Mutating a minibinder against a bacterial O-acetyl-ADP-ribose deacetylase

Target, O-acetyl-ADP-ribose deacetylase from an unclassified bacterium: MGLQFIKGDITEIKADVIVNAANTELKHGGGVARAILLKGGKIIQEESDKIGWVDLGDFAITSAGNLKAKKIVHIPTIDYKNSKKISYSMLESVLIKVFSWCKENKMKSIALPLLGTGVVGLEKERAKEIIKKVARDFEDLDVMVVEK

Starting binder: QIDYLREIIRKKAEEFKKLIESAKNSKGQGLFQIMHGFQQFPSEVIDLIEDEEQAEKFEKAFDEAWEIVENLYEGNEPLTDDHAKKVLELLDV

Structure prediction before any mutation:
Amino acid sequence: MGLQFIKGDITEIKADVIVNAANTELKHGGGVARAILLKGGKIIQEESDKIGWVDLGDFAITSAGNLKAKKIVHIPTIDYKNSKKISYSMLESVLIKVFSWCKENKMKSIALPLLGTGVVGLEKERAKEIIKKVARDFEDLDVMVVEK
Amino acid sequence: QIDYLREIIRKKAEEFKKLIESAKNSKGQGLFQIMHGFQQFPSEVIDLIEDEEQAEKFEKAFDEAWEIVENLYEGNEPLTDDHAKKVLELLDV
């Protein structure tokens, strides 16, 4: 159904799941993470603090606060504390985990940024190809890739 | 309680100012450390600001300061004296 590439503000998108480009500490102080926190409200940071840490290659879930979503999935792309960044292979692996979680939890739509293409420095076209590759196996999930 | 909150805000502002000064004319590593510091700031500072108008003003200044640093890092450009001055002025609230 579908995979769409959209220009826009991810915090304004209506979807069952919105993906945050997080860091491993789940401190939402900059970039997409800060936009999500400001629009969604402090409950997102409060729930994130209870989780505390998420390794590269894994994800965490919080409520969505005031965002037009049921849940936020936090995918860390950067580990500031250990000076590590998500790789292409980790991005593919974590997207499979997240899309599988959506299927298992009856989520019909997901909006995500181009993970790893800002501060982390992954090539945009390569990141898009990974998203396309993974999305093929999840035909019942509507996937929106949101670029500024 | 107010004195406690003021001390936390002051201490964080001093830490951040020191981080900016230490990273002047650097790129890459220094900017990465600044961005890490920025990630810490909202959870420890903004929620402590009781005045909604002042909190909103700080949030806007913080976002502008972040964008300056983020663009420099992504462009592999140094934090010049002018950049540092601008960032410090934005955060002097």
């Amino acid at each position: 159904m579908g995979l769409q590439f959209i220009k826009g503000d991810i915090t304004e998108i209506k979807a069952d799941v919105i993906v945050n480009a997080a860091n491993t500490e789940l401190k939402h102080g900059g970039g997409v993470a800060r936009a999500i926190l400001l629009k969604g409200g402090k409950i997102i940071q409060e729930e994130s603090d209870k989780i505390g840490w998420v390794d590269l290659g894994d994800f965490a879930i919080t409520s969505a606060g005031n965002l037009k979503a049921k849940k936020i999935v936090h995918i860390p792309t950067i580990d500031y504390k250990n000076s590590k960044k998500i790789s292409y292979s980790m991005l593919e692996s974590v997207l499979i985990k997240v899309f599988s979680w959506c299927k298992e939890n009856k989520m019909k739509s997901i909006a995500l940024p181009l993970l790893g293409t800002g501060v982390v420095g992954l090539e945009k076209e390569r990141a898009k190809e990974i998203i396309k590759k993974v999305a093929r196996d999840f035909e019942d999930l509507d996937v929106m890739v949101v670029e500024k | 309680q107010i004195d406690y909150l003021r001390e936390i805000i002051r201490k964080k502002a001093e830490e951040f100012k020191k981080l900016i000064e230490s990273a002047k004319n650097s790129k890459g590593q220094g900017l990465f450390q600044i961005m890490h510091g920025f990630q810490q700031f909202p959870s420890e500072v903004i929620d402590l600001i009781e005045d909604e108008e002042q909190a909103e003003k700080f949030e806007k200044a913080f976002d502008e300061a972040w964008e300056i640093v983020e663009n420099l890092y992504e462009g592999n450009e140094p934090l010049t004296d002018d950049h540092a001055k601008k960032v410090l002025e934005l955060l002097d609230v």

Nothing here rests on measurement: every structure and every effect on binding is a prediction.

1. The H36R variant is predicted to have higher affinity than the starting binder. His36, in the binder's second helix, hydrogen-bonds to target Glu25 and rests against Tyr80. Arginine keeps the Tyr80 contact, reaches target Lys81 and forms a salt bridge with Glu25, so pairing opposite charges plausibly helps. Binder Gln29 also gains a hydrogen bond to target Ser83. This variant becomes the running best.

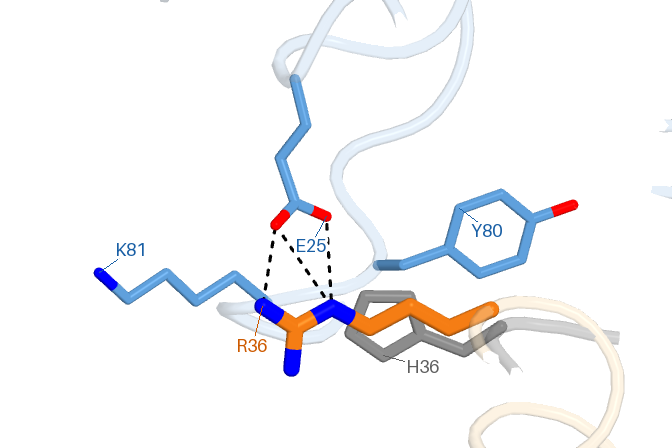
H36R is shown with target Glu25, Tyr80 and Lys81, with the old side chain in gray, the new one in orange and target residues in blue. Only one of the repeated predictions is pictured each time, with dashes for its possible hydrogen bonds; the description keeps to bonds found in a majority of the models.

2. With M35D and E59R, the modelled binder seems far weaker and has no reliable placement on the target. Binder Met35 lies against target Tyr80 and Val119, a greasy setting that should suit aspartate poorly. Glu59, in the binder's third helix, contacts target Arg34 and Leu38, and an arginine there could repel Arg34. Either mutation could be responsible, and neither is kept.

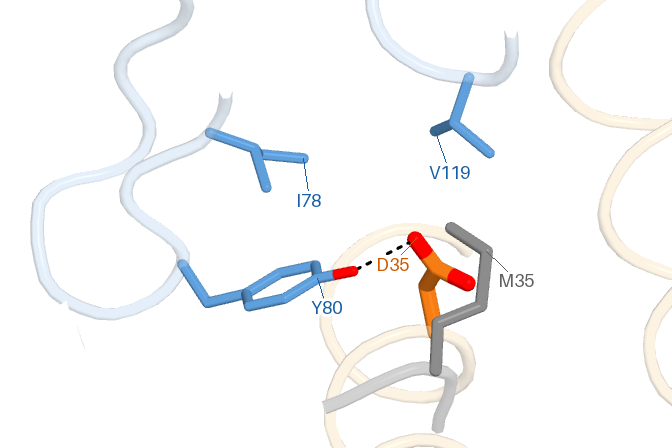
M35D is shown with target Ile78, Tyr80 and Val119.

3. M35Y alone is predicted to bind much more loosely than the running best. No dependable complex emerges, so the new contacts are unknown. A likely explanation is that flexible methionine adapts to the space beside target Tyr80 and Val119, while a rigid ring with a polar tip cannot. Met35 stays.

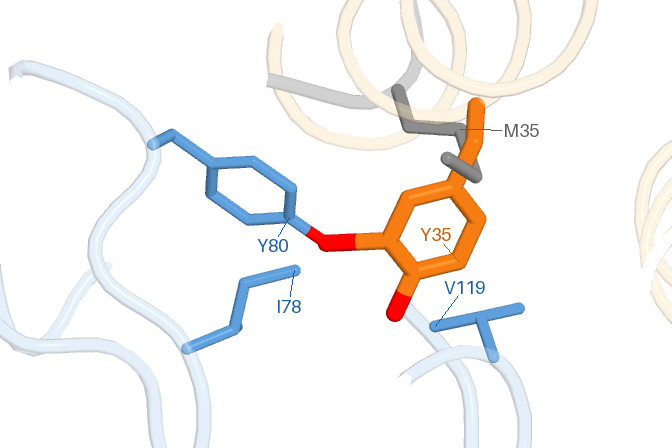
M35Y is shown with target Ile78, Tyr80 and Val119.

4. E74S is expected to leave the strength of the complex about unchanged. Binder Glu74, in the third helix, lies against target Gly118 and Val119 and hydrogen-bonds to the Val119 backbone. The shorter serine only grazes these residues, which suggests that the glutamate's contacts contribute little. The running best stands.

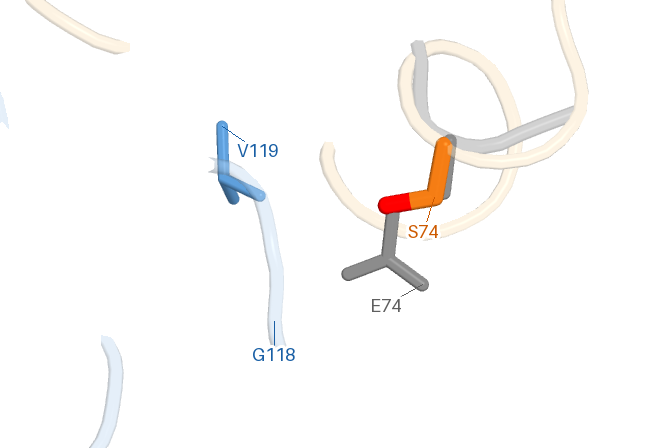
E74S is shown with target Gly118 and Val119.

5. For F32L with E74Q, the computed call is neutral. Binder Phe32, in the second helix, covers target Ile78, Tyr80 and Ser83, and leucine retains the last two. Gln74 hydrogen-bonds to the target backbone at Gly118 instead of Val119. An aromatic ring thus appears optional at binder position 32, but the pair is not carried forward.

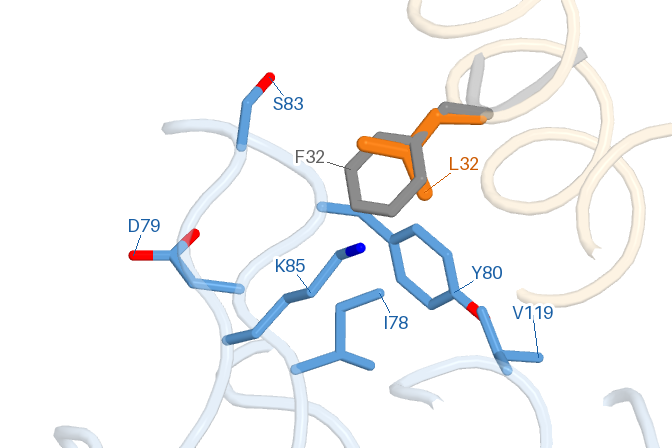
F32L is shown with target Ile78, Asp79, Tyr80, Ser83, Lys85 and Val119.

6. Together, R36L and S43N are predicted to lower affinity sharply, leaving no convincing bound arrangement. Leucine cannot make the salt bridge that binder Arg36 forms with target Glu25, whereas binder Ser43 only brushes target Gln45. Losing the polar partner for Glu25 is the more obvious suspect, although the asparagine cannot be cleared. Both are discarded.

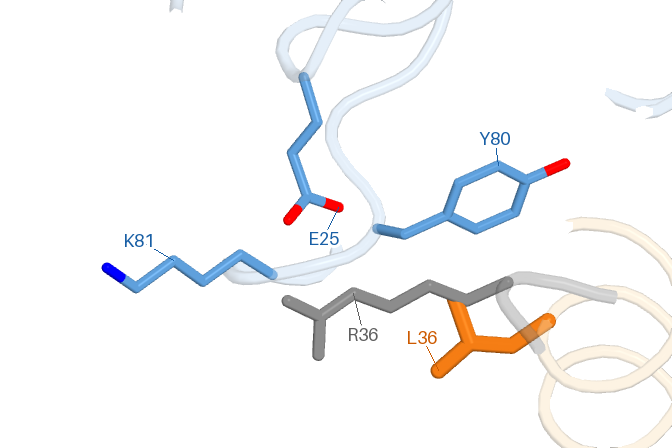
R36L is shown with target Glu25, Tyr80 and Lys81.

7. Modelled with the target, S43V appears to be a stronger binder. In place of serine's faint contact with target Gln45, valine settles against target Leu37, and binder Asp47 gains a salt bridge to target Lys42. A small hydrophobic side chain seems to seat this part of the second helix better. S43V joins the running best.

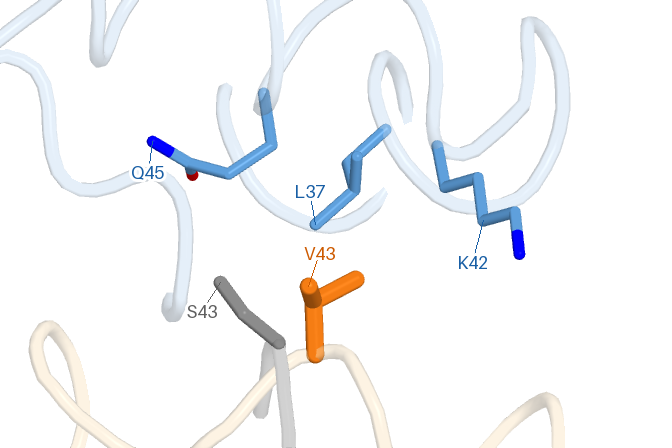
S43V is shown with target Leu37, Lys42 and Gln45.

8. Q33F plus F38T is predicted to bind far more loosely, with no trustworthy docked structure. Binder Gln33 and Phe38, both in the second helix, make only glancing contact with target Tyr80 and Gly29, respectively. Such light contacts do not explain the loss. Phe38 may support the binder's own fold, but that is conjecture. The pair is dropped.

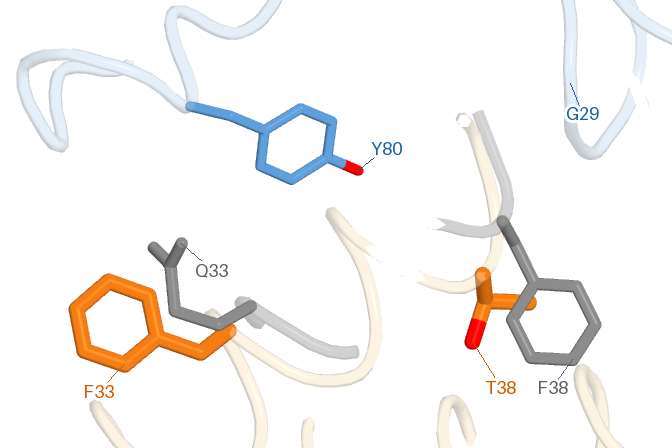
F38T and Q33F are shown with target Gly29 and Tyr80.

9. F32V is expected to weaken the complex greatly, and the binder no longer finds a well-defined position. Phe32 spans target Ile78, Tyr80 and Ser83. Since leucine is tolerated in step 5, losing the ring is probably not the whole story. Valine is shorter still and, being branched next to the backbone, less suited to a helix. Phe32 remains.

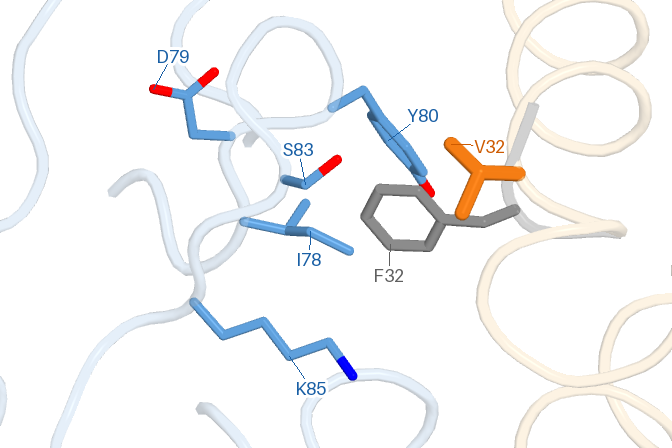
F32V, laid onto the earlier design's pose, is shown with target Ile78, Asp79, Tyr80, Ser83 and Lys85.

10. For M35Y with I46W, the predicted effect is strongly unfavorable, and the placement is unresolved. Binder Met35 meets target Tyr80 and Val119, while binder Ile46, further along the same helix, meets target Leu38. M35Y alone does comparable damage in step 3, so this says little about tryptophan at position 46. Neither is adopted.

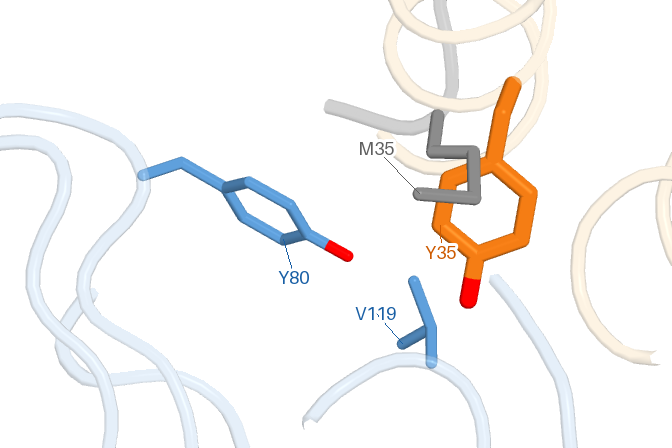
M35Y is shown with target Tyr80 and Val119.

11. The combination of F32K, E59R and F62G is predicted to reduce affinity severely and yields no credible complex. Lysine brings a charge to the patch around target Ile78 and Tyr80. Arginine replaces binder Glu59, now salt-bridged to target Arg34, with a like charge. Glycine removes the side chain that binder Phe62 lays against Arg34 and may loosen the third helix. Any could contribute, and all are set aside.

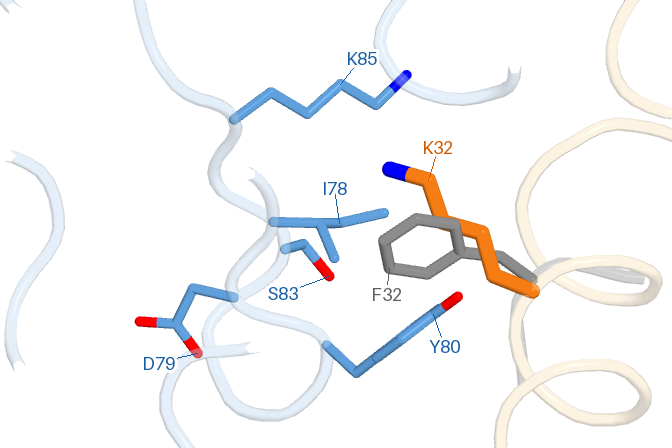
F32K, laid onto the earlier design's pose, is shown with target Ile78, Asp79, Tyr80, Ser83 and Lys85.

12. Carrying R36L, D47E and W66D, the modelled binder looks much weaker, again without a reliable bound position. Leucine gives up the salt bridge to target Glu25, while glutamate keeps the charge that binder Asp47 offers target Lys42. Aspartate replaces binder Trp66, whose broad ring covers target Gly30 and Gly31. R36L recurs from step 6 but is never tested alone, so its share is uncertain. The running best is unchanged.

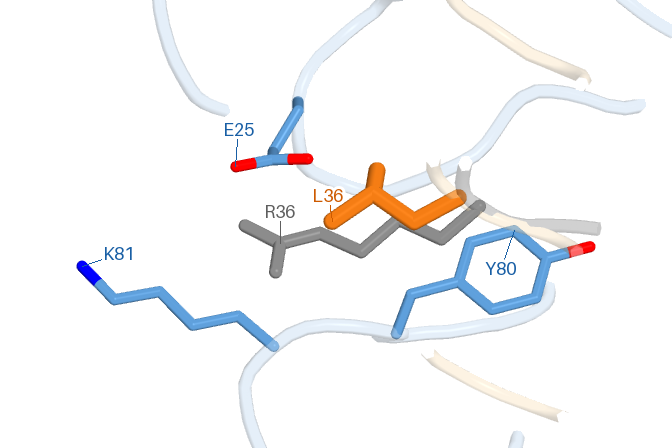
R36L is shown with target Glu25, Tyr80 and Lys81.

13. F32H, E67M and Y73I together are predicted to bind more loosely. Histidine keeps target Ile78 and Tyr80 but loses Ser83. Isoleucine still touches target Val119 but cannot make tyrosine's hydrogen bond to target Lys85. Binder position 67 has no lasting target contact in either form. Other contacts shift too: binder Met35 leaves Val119, and binder Gln39 loses contacts with target Gly29 while gaining a hydrogen bond to Glu25. No single cause stands out, and the variant is not kept.

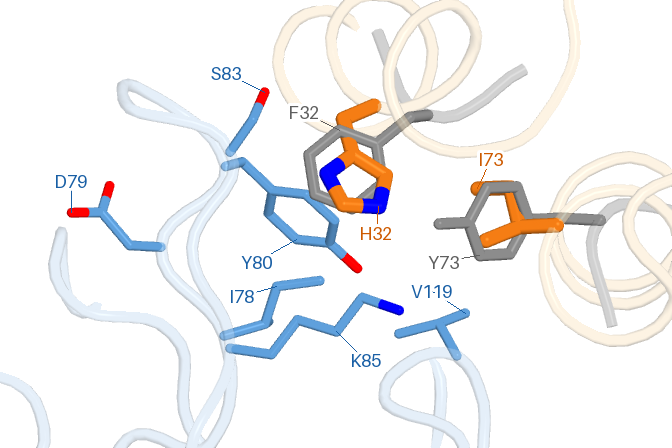
F32H and Y73I are shown with target Ile78, Asp79, Tyr80, Ser83, Lys85 and Val119.

14. E59D with F62M is expected to strengthen the complex. Asp59 preserves the salt bridge to target Arg34 and the contact with Leu38, and Met62 lies against Arg34 as phenylalanine did. The differences arise nearby: binder Asp63 gains a salt bridge to Arg34, Pro42 meets target Gly29, and Val43 shifts from target Leu37 to His28, while Asp47 loses its bridge to target Lys42. The slimmer side chains may let the binder settle better around Arg34. Both enter the running best.

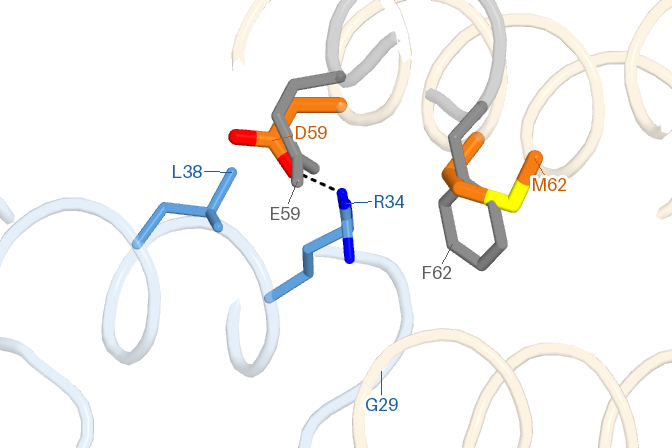
E59D and F62M are shown with target Gly29, Arg34 and Leu38.

15. For F32L with R36H, the computed verdict is neutral. Leu32 only skims target Ile78, Tyr80 and Val119, and His36 returns to a hydrogen bond with target Glu25. Binder Gln29 and Glu70 lose contacts with target Ser83 and Val119, respectively. The contacts do not explain why these losses cost so little, but arginine's advantage in step 1 may depend on its surroundings. Phe32 and Arg36 stay.

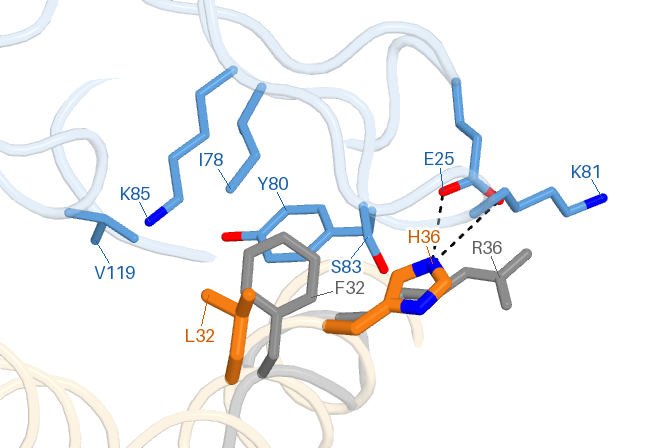
F32L and R36H are shown with target Glu25, Ile78, Tyr80, Lys81, Ser83, Lys85 and Val119.

16. The variant with M35L, Q39E and E74Q is predicted to have higher affinity. Leu35 keeps methionine's contacts with target Tyr80 and Val119. Glu39, in the second helix, retains the hydrogen bond to target Asn23 and adds one to Tyr80, though it loses glutamine's side-chain bonds to the Gly29 and Gly30 backbone. Gln74 moves its hydrogen bond from target Val119 to Gly118, and binder Trp66 and Glu70 gain contacts with Val119. Closer engagement of Tyr80 and Val119 may explain the gain, but no mutation is isolated. All three are carried forward.

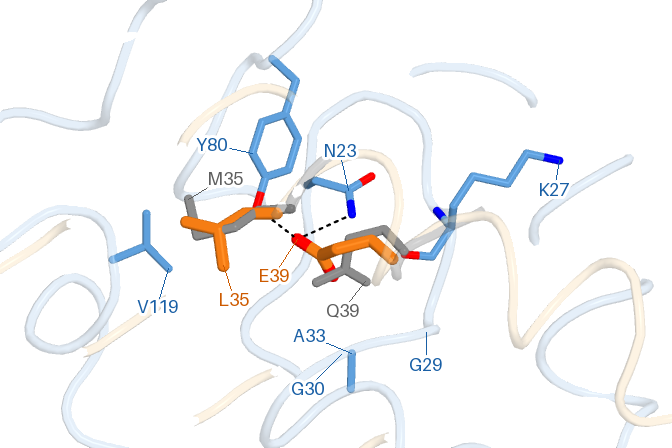
Q39E and M35L are shown with target Asn23, Lys27, Gly29, Gly30, Ala33, Tyr80 and Val119.

17. In the model, A23K with P42V seems to make a stronger binder. Position 23, in the binder's first helix, makes no persistent target contact. Val42 touches target Gly29 and Arg34, just as proline did. Binder Glu39 rearranges its bonding to Gly29 and now lies against it, and binder Ile46 reaches target Leu37. Removing a proline may relax the second helix, though lysine could also help indirectly. Both join the running best.

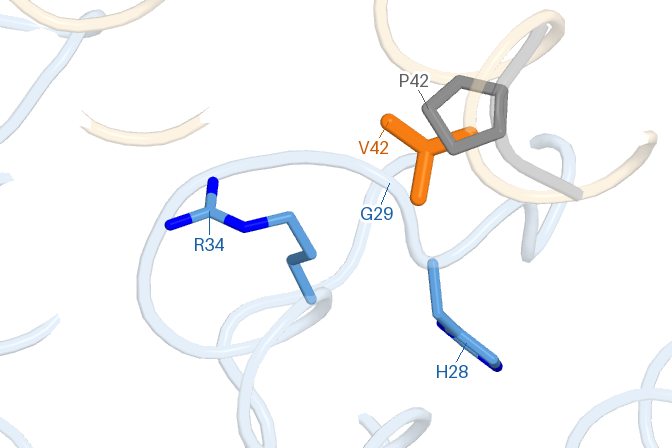
P42V is shown with target His28, Gly29 and Arg34.

18. L35A with E70L is predicted to bind more loosely. Alanine still touches target Tyr80 but no longer reaches Val119. Leu70, in the binder's third helix, stays against target Gly118 and Val119 but lacks glutamate's hydrogen bond to the Val119 backbone. Both mutations thus reduce contact with Val119, a plausible cause of the decline. Neither is retained.

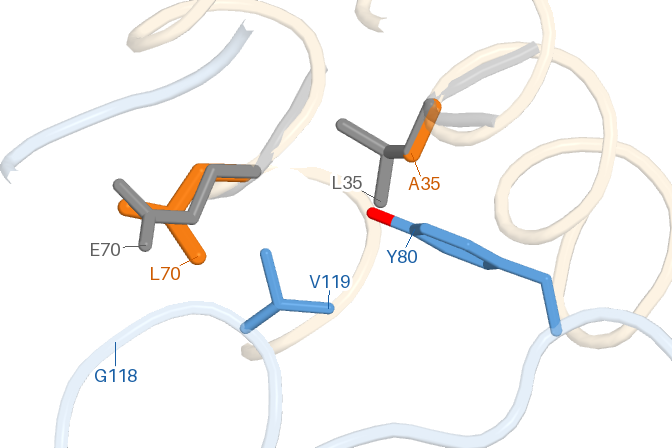
E70L and L35A are shown with target Tyr80, Gly118 and Val119.

The overall best is the design from step 17, carrying A23K, M35L, H36R, Q39E, P42V, S43V, E59D, F62M and E74Q. It is predicted to bind far better than the starting binder, and its interface is modelled with confidence.

Final binder: QIDYLREIIRKKAEEFKKLIESKKNSKGQGLFQILRGFEQFVVEVIDLIEDEEQAEKFDKAMDEAWEIVENLYQGNEPLTDDHAKKVLELLDV

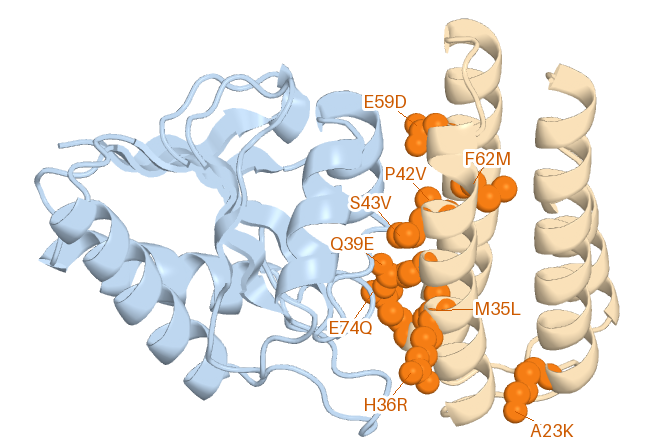
The whole final complex is shown with the target in pale blue, the binder in pale orange and side chains that differ from the start as orange spheres.

The predictions favor a binder that surrounds target Tyr80 and covers Val119. Binder position 32 suits a sizable hydrophobic residue, phenylalanine or leucine, and position 35 suits methionine or leucine. Position 36 favors a hydrogen-bond donor for target Glu25, with arginine at least matching histidine. At position 39, glutamine or glutamate bonds to target Asn23 and the backbone of the Gly29–Gly30 loop.

Around target Arg34, the favored designs place acidic residues at binder positions 59 and 63, methionine at 62 and valine at 42. Binder Val43 and Ile46 add nonpolar contact nearby. Binder Trp66, Glu70 and Tyr73 all meet target Val119 and seem worth keeping, though none is changed alone, while position 74 is permissive.

The clearest things to avoid are valine at binder position 32 and tyrosine at 35, each predicted to be very damaging by itself. With less certainty, because they appear only in combinations, the predictions also disfavor lysine or histidine at 32, aspartate or alanine at 35, leucine at 36 and arginine at 59.